The target was an HTH crp-type domain-containing protein from Betaproteobacteria, possibly represented here by a single domain.

Target sequence: MLRLDSPQAGGERFASLAIANDIVGCETLLFGVYTFSACALTDCEIVPWPEGEAGLAGDSLLATLARAQQRAAEVVALRGGQAVDRVLALVRLLVESDGQVVLPTRQAIADITDLRFETVSRVIKQLERSGILNPARVVGVHATRSFHYAG

Its binding site consisted mainly of β-strands and loops, with hydrophobic side chains beside exposed backbone and several acidic residues. The starting design was a 69-residue minibinder.

Starting sequence: MIFPVDSPEEARAALRRIFAEADEAEDPSALTFEIDVAPGLNILFLVRRRRGRSAGKTIRFRRRPRRRR

Predicted starting complex, target first:
């Protein structure tokens, strides 16, 4: 997962997220420049798009637009409402089809959800005690960041 | 560190090198990289899953300024 930041007076400000299968950099098609920076918060990579056999570029661009609009709404939802609901929304964004999820650090979660670090830590422990997040082992990931999502 | 690229293939090579260097770094959060895309070239990027230590990397995407005659 990438955190996308835009430049502002006094530094860079959280603007958006990009997850696996998201396309970034579309603003260059309109503005001729890139308007954000990216920081990897979970294991990912960035490659030029389209990749390989890109025979459906037109359909892929329309799908990319729809996905970007959906992502924007999901990011807004991460920053409002009850703390447990914000953290759960992030979990659901990152969960794979097999129920496995690798989370960012608790500080990165706090920054994304506009919560205090202590609040995020308490919410994650609550989700573990309730059985919604079950600690799991993933090779190359800290044990505190890998879970099975039961919800 | 700035990686000038004149094609999607060069961008792929630069990004692969950036992530490899960040994986080997003692403090990857202290590293910044730029991809400097040639004028008139618009490259879009796909986010993919990758194993390894990638947290704290900062990657900036910048287009090379167009030269006027």
């Amino acid at each position: 997962m990438l955190r996308l930041d835009s430049p502002q007076a006094g530094g860079e400000r959280f603007a958006s997220l990009a997850i696996a299968n998201d396309i970034v950099g579309c603003e260059t098609l309109l503005f001729g420049v890139y308007t954000f920076s990216a920081c990897a918060l979970t294991d990912c990579e960035i490659v030029p798009w389209p990749e390989g056999e890109a025979g459906l570029a037109g359909d892929s661009l329309l799908a990319t637009l729809a996905r970007a609009q959906q992502r924007a709404a999901e990011v807004v939802a991460l920053r409002g409402g009850q703390a447990v609901d914000r953290v759960l929304a992030l979990v659901r964004l990152l969960v794979e089809s097999d129920g496995q999820v690798v989370l960012p650090t608790r500080q990165a979660i706090a920054d994304i959800t506009d919560l205090r670090f202590e609040t995020v830590s308490r919410v994650i422990k609550q989700l573990e005690r309730s059985g919604i997040l079950n600690p799991a082992r993933v090779v190359g990931v800290h044990a505190t960041r890998s879970f099975h999502y039961a919800g | 560190m700035i990686f000038p690229v004149d094609s999607p293939e060069e961008a792929r090579a630069a990004l692969r090198r950036i992530f490899a260097e960040a994986d080997e770094a003692e403090d990857p959060s202290a590293l910044t990289f730029e991809i400097d895309v040639a004028p008139g070239l618009n490259i879009l990027f796909l986010v993919r899953r990758r194993r390894g230590r990638s947290a704290g990397k900062t990657i900036r995407f910048r287009r090379r300024p167009r030269r006027r005659r």

All structures and effects described here were computed by a model, and none was tested at the bench. The binder's third strand paired with the target's backbone around Asn21–Val24 and Glu45–Val47, and its fourth with Ala38 and Ala40. Each candidate was made from the incumbent, the best design so far, and compared with it. Mutated positions always belong to the binder, and the residues they touch to the target.

The first candidate, R51Y+R62A, replaced arginines that only grazed the target's Asp43 and Tyr34, respectively. Against the target, it made for an essentially unchanged binder in the prediction. Tyr51 hydrogen-bonded to Glu96, while the binder's Arg49 stopped packing there. Both positions seemed peripheral, and the starting design stayed.

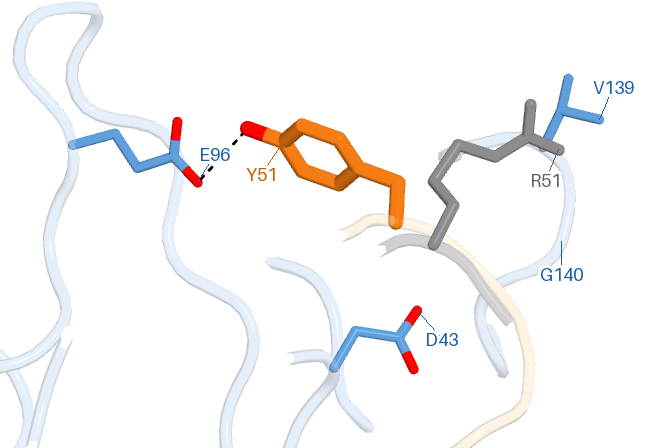
R51Y near the target's Asp43 and Glu96, with the old side chain gray, the new one orange and target residues blue. Only one of the repeated predictions is pictured each time, with dashes for its possible hydrogen bonds; the text goes by what most predictions agree on, which may be fewer bonds.

L44P+L46P changed two leucines that both touched the target's Ile23 and Trp49, with backbone bonds to Trp49 and Val47, respectively. It was best thought of as neutral for predicted binding, and was not kept. The prolines retained those bonds and most of the packing. Proline has no amide hydrogen, so these positions presumably bonded through their carbonyls.

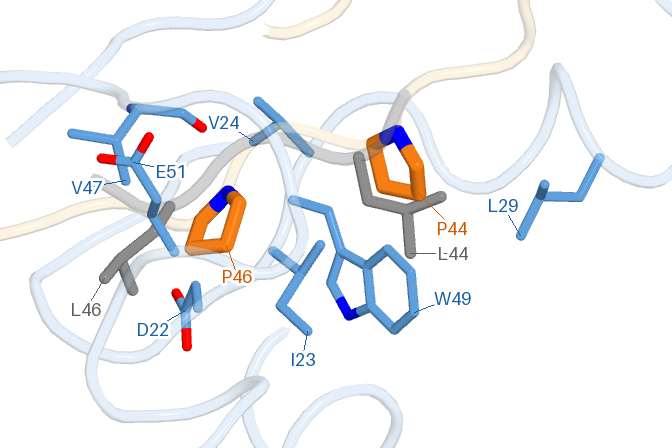
L44P+L46P beside the target's Ile23, Leu29, Val47 and Trp49.

F45R+F61T altered two phenylalanines that lay against the target's Tyr34 and Ile46. This likely made the binder far looser than the incumbent. No reliable pose emerged, plausibly because a charge and a small polar group covered that hydrophobic patch poorly.

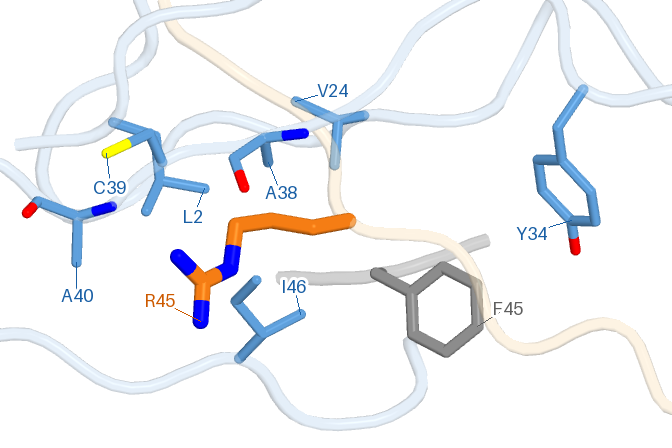
F45R, overlaid on the incumbent's pose, with the target's Val24, Tyr34 and Ile46.

In L15E+V47N+R48E, the binder's Leu15 had touched Ile46, its Val47 had met Leu2, Ile19 and Ala20, and its Arg48 had lain along Glu45. Binding was expected to decrease sharply. The model could not place the binder with confidence. Polar groups on hydrophobic surfaces and a glutamate facing Glu45 could each have contributed.

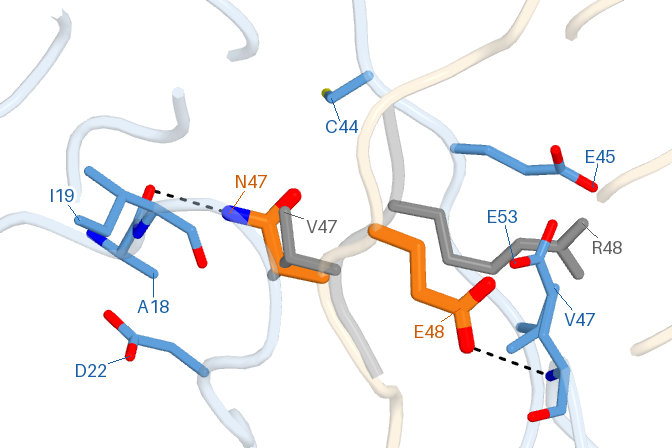
V47N+R48E among the target's Ile19, Asp22, Glu45 and Val47.

I43F+R48Y+R51N changed Ile43, which rested on the target's Pro48, along with the arginines beside Glu45 and Asp43. The computed call was that binding went down. The pose was uncertain, leaving added bulk and the loss of positive charge near acidic residues as possible causes.

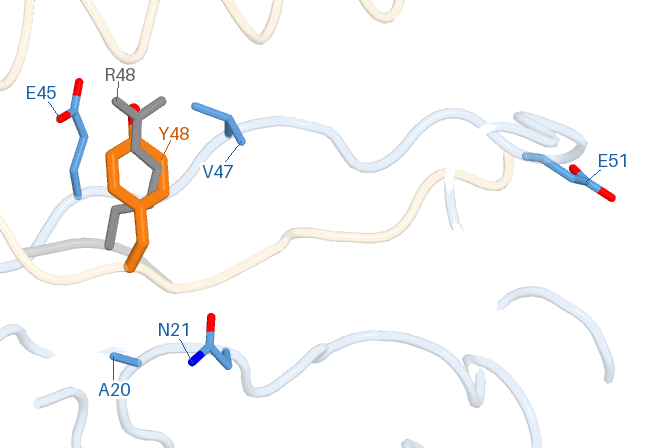
R48Y near the target's Glu45, Val47 and Glu51.

N42L+F45I replaced an asparagine hydrogen-bonded to the target's Thr28 and the phenylalanine on Tyr34 and Ile46. The pair made for a worse predicted binder. Without a dependable pose, I could not separate the missing polar group from the missing ring.

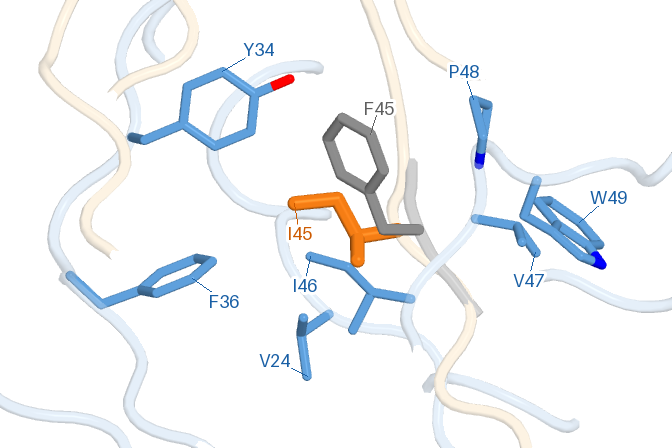
F45I beside the target's Val24, Tyr34 and Ile46.

L46A+F61E+R63E changed residues touching, in turn, the target's Val47 and Trp49, its Tyr34 and Ile46, and its Gly32 and Val33. The model read this as a downgrade to binding. No convincing complex formed, perhaps because alanine covered less surface and glutamate brought charge to the hydrophobic patch.

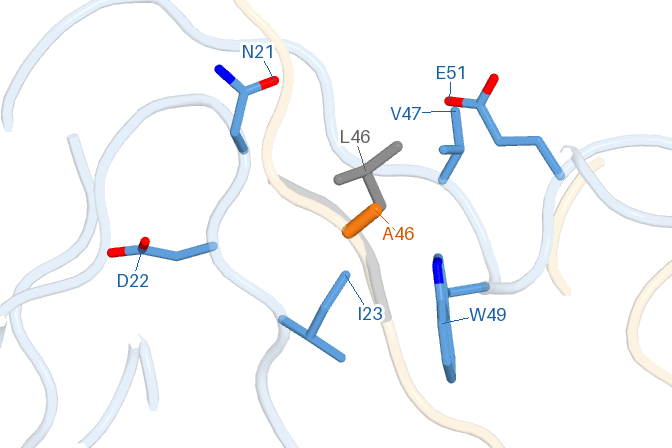
L46A with the target's Ile23, Val47 and Trp49.

In R50S+K57R+I59K, Arg50 had lain over the target's Asp43–Glu45, while Lys57 and Ile59 had paired with the backbone of Ala40 and Ala38. The binder was likely neither tighter nor looser, and the incumbent stayed. The pose shifted, with Lys59 now pairing with Ala40 and forming a salt bridge to Asp43. The fourth strand had apparently slipped, trading one set of contacts for another.

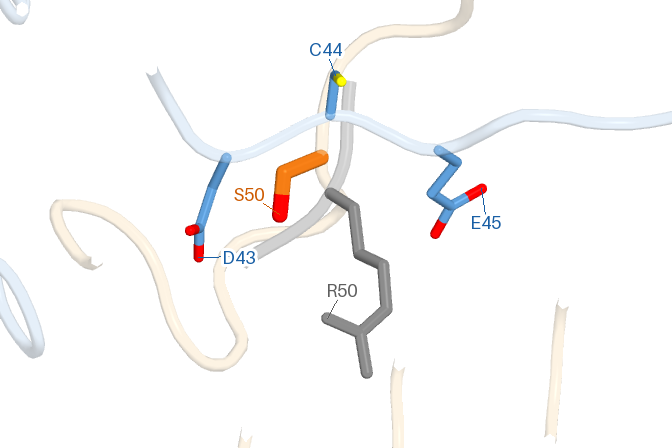
R50S beside the target's Asp43, Cys44 and Glu45.

L44P+K57Q revisited the leucine on the target's Ile23, Cys26, Leu29 and Trp49, and the lysine paired with Ala40. Binding was expected to increase, and this became the incumbent. Both backbone pairings survived, and the binder's Phe45 gained packing against Val47 and Pro48. Proline may have stiffened the loop leading into the third strand, but L44P had brought no gain alongside L46P, so the credit stayed with the pair.

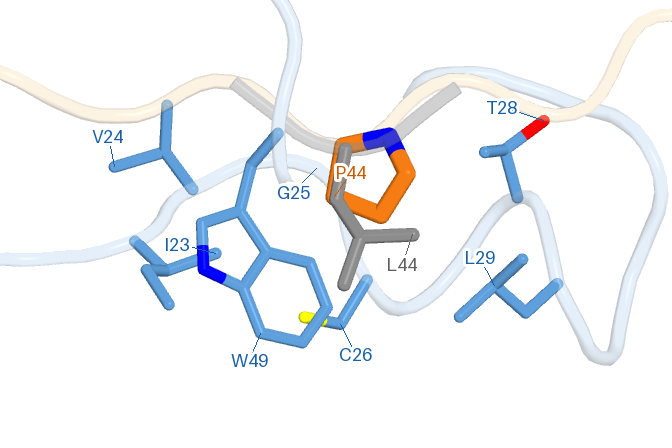
L44P against the target's Cys26, Leu29 and Trp49.

V47Q+R63V replaced the valine on the target's Leu2, Ile19 and Ala20, and an arginine now hydrogen-bonded to Thr28 and Gly32. Predicted binding was sharply down. Gln47 hydrogen-bonded to the backbone of Met1, Ala18 and Ile19, and Val63 met Tyr34. The arginine's bonds disappeared, as did the pairing of the binder's Gly56 with Ala40, but the contacts did not clearly explain so large a drop.

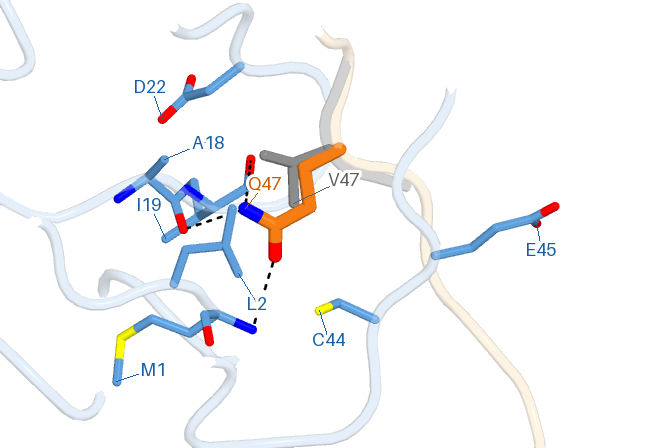
V47Q among the target's Met1, Ala18 and Ile19.

P8A+I43V+F61T trimmed two residues on the target's Pro48 and the ring on Tyr34 and Phe36. It made for a much worse binder in the model. No trustworthy pose remained, possibly because hydrophobic cover had thinned in two places at once.

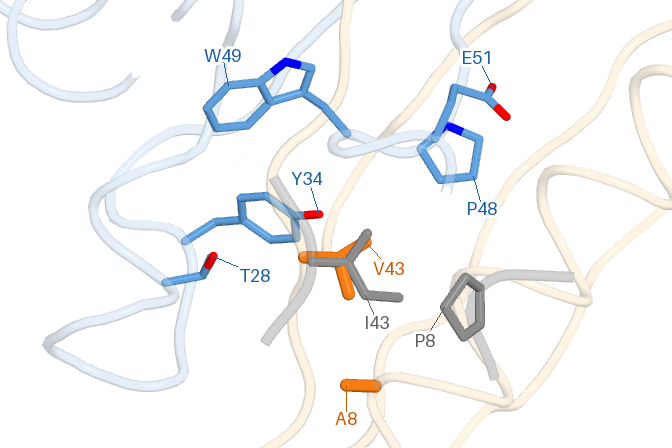
I43V+P8A near the target's Tyr34, Pro48 and Trp49.

L15A+V47Q+Q57V changed the leucine on the target's Ile46, the valine on Leu2, Ile19 and Ala20, and the glutamine paired with Ala40. It counted as an upgrade to predicted binding, and all three mutations were carried forward. Gln47 reached Met1 and Cys44 and hydrogen-bonded to the backbone of Ala18, while the binder's Ser54 and Ala55 gained bonds to Asp43. Valine's preference for strands may have helped at 57. Given its earlier showing, V47Q evidently depended on its companions.

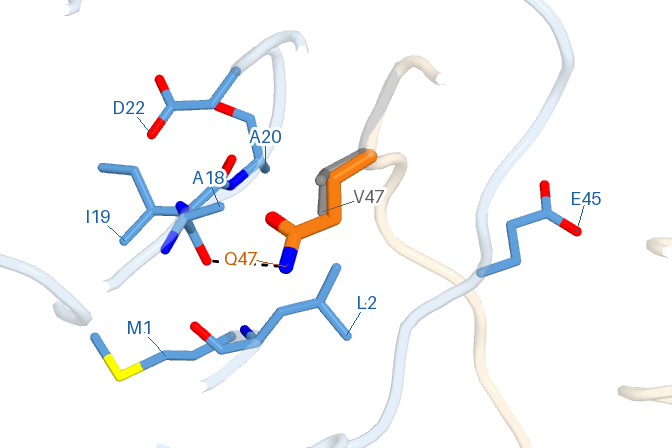
V47Q with the target's Met1, Leu2, Ala18 and Ile19.

I35Y+R63V altered an isoleucine that only brushed the target's Ile46 and an arginine by then barely reaching Gly32 and Val33. The binder was likely tighter, and this became the incumbent. Val63 settled against Tyr34, while Tyr35 found no lasting partner. Extending the hydrophobic cover may have helped now that the arginine had no bonds to lose, although an indirect effect of Tyr35 remained possible.

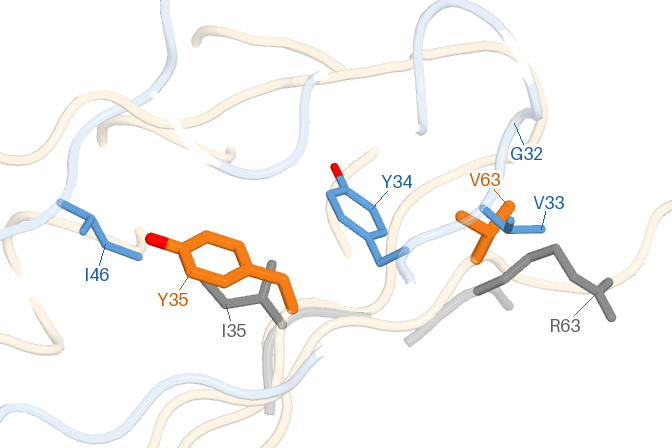
R63V+I35Y near the target's Gly32, Val33, Tyr34 and Ile46.

F19Y+Q47M changed the ring on the target's Glu45 and Ile46, and the glutamine bonded to Met1, Ala18 and Ile19. Binding was expected to stay level, and the incumbent remained. Tyr19 hydrogen-bonded to the backbone of Ile46. Met47 kept the glutamine's packing without its side-chain bonds, suggesting that those were dispensable or compensated by Tyr19.

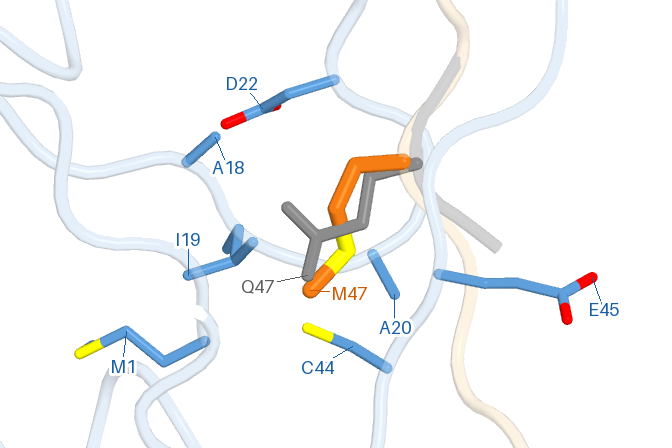
Q47M among the target's Met1, Ala18, Ile19 and Cys44.

F45I+R62Y replaced the ring spanning the target's Tyr34, Ile46, Val47 and Pro48, and an arginine at the fringe of Tyr34. The computed call was binding far down. Ile45 kept its backbone bond to Val24 but packed only against Val24 and Ile46. Since Tyr62 remained marginal, the lost reach of the phenylalanine was the likelier cause.

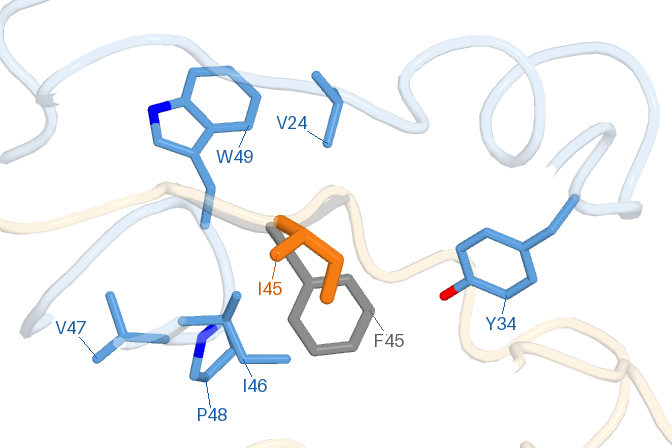
F45I with the target's Val24, Tyr34, Ile46 and Pro48.

In L46P+Q47V+S54A, Leu46 had touched the target's Asn21, Val47 and Trp49, Gln47 had reached Met1 and Cys44, and Ser54 had bonded to Asp43 and Cys44. The result was a worse predicted binder. Pro46 kept its backbone pairing, but the shorter valine lost Met1, Leu2, Cys44 and Ile46, and Ala54 lost the bond to Cys44. With proline tolerated earlier, I suspected these losses more.

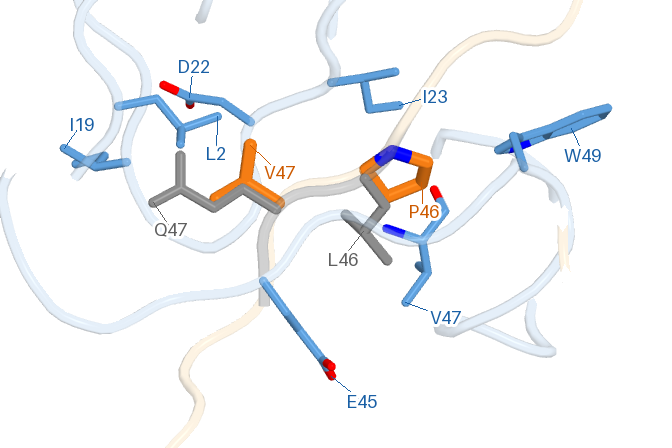
Q47V+L46P beside the target's Leu2, Ile19, Val47 and Trp49.

I43L+F45H+V57N changed the isoleucine on the target's Pro48, the phenylalanine over Tyr34 and Ile46, and the valine paired with Ala40. It amounted to a large downgrade in modelled binding. The binder's placement was uncertain. Histidine may have been too polar for the patch, and asparagine generally favors strands less than valine does.

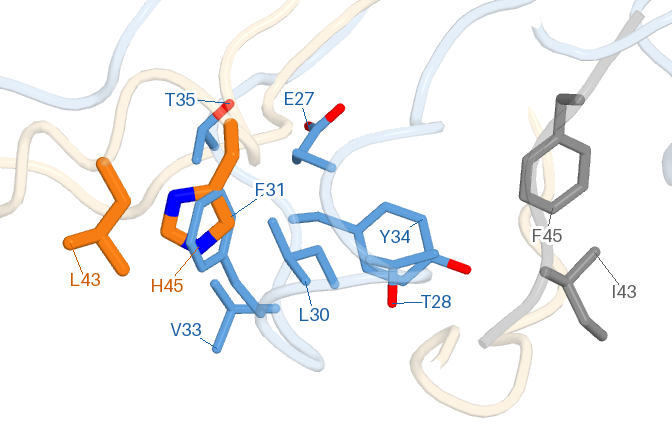
F45H+I43L, overlaid on the incumbent's pose, near the target's Thr28, Val33 and Tyr34.

F45S+Q47R altered that same phenylalanine and the glutamine nestled against the target's Leu2 and Ile19. The binder was likely far looser. No credible pose appeared; serine would have left the patch bare, and arginine may have been hard to bury.

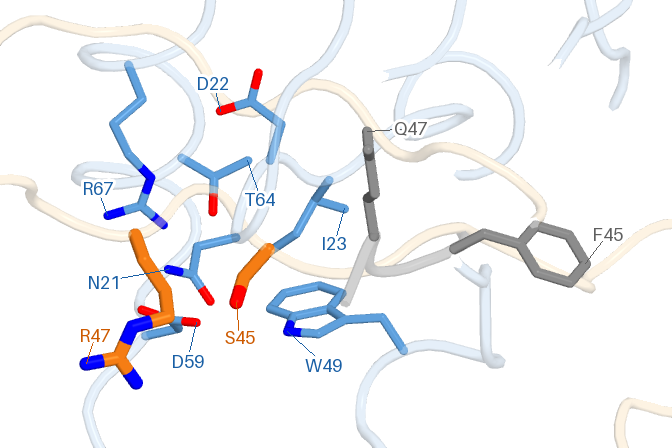
Q47R+F45S, overlaid on the incumbent's pose, near the target's Asn21, Asp22, Ile23 and Trp49.

I43Y+F45K+I59V changed the binder's contact with Pro48, its ring over Tyr34, and an isoleucine that paired with Ala38 and touched Ile46. Binding was expected to fall steeply. The model settled on no clear complex, consistent with lysine being a poor partner for hydrophobic surface, though the other mutations could have contributed.

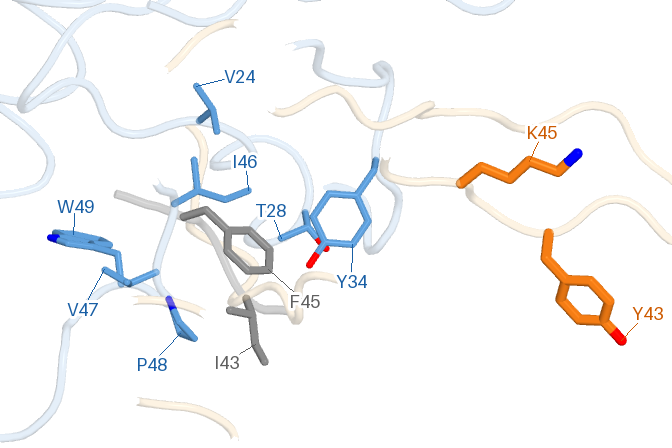
F45K+I43Y, overlaid on the incumbent's pose, with the target's Tyr34, Ile46 and Pro48.

The best design overall was therefore the one completed by I35Y+R63V, carrying L15A+I35Y+L44P+V47Q+K57V+R63V relative to the start. Its modelled interface was confident, and it was predicted to bind far better than the starting design.

Final sequence: MIFPVDSPEEARAAARRIFAEADEAEDPSALTFEYDVAPGLNIPFLQRRRRGRSAGVTIRFRVRPRRRR

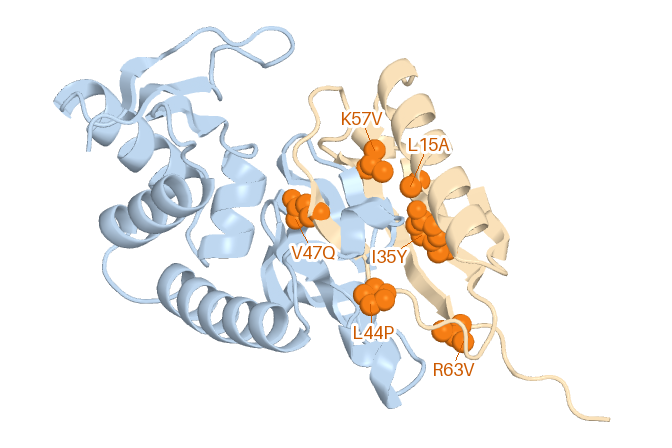
The final complex, with the target pale blue, the binder pale orange and side chains that differ from the start as orange spheres.

For this target, the predictions favored backbone pairing through binder positions 44–48 and 56–59, with hydrophobic cover over the target's Tyr34, Ile46 and Pro48. Phe45 looked central: every candidate that replaced it fared worse, although each carried other mutations. The same held for the binder's Ile43 and Phe61, and for Arg48, which ended up salt-bridged to the target's Glu45 and Glu51.

In the right combinations, the models also favored proline at binder position 44, valine at 57 and 63, and a long uncharged side chain at 47, such as glutamine or methionine, reaching toward the target's Met1 and Cys44. Binder positions 51 and 62 seemed to offer little. The predictions argued against shrinking the rings at 45 and 61, putting charge or polarity on the hydrophobic patch, and giving up the positive charge facing the target's Glu45 from position 48.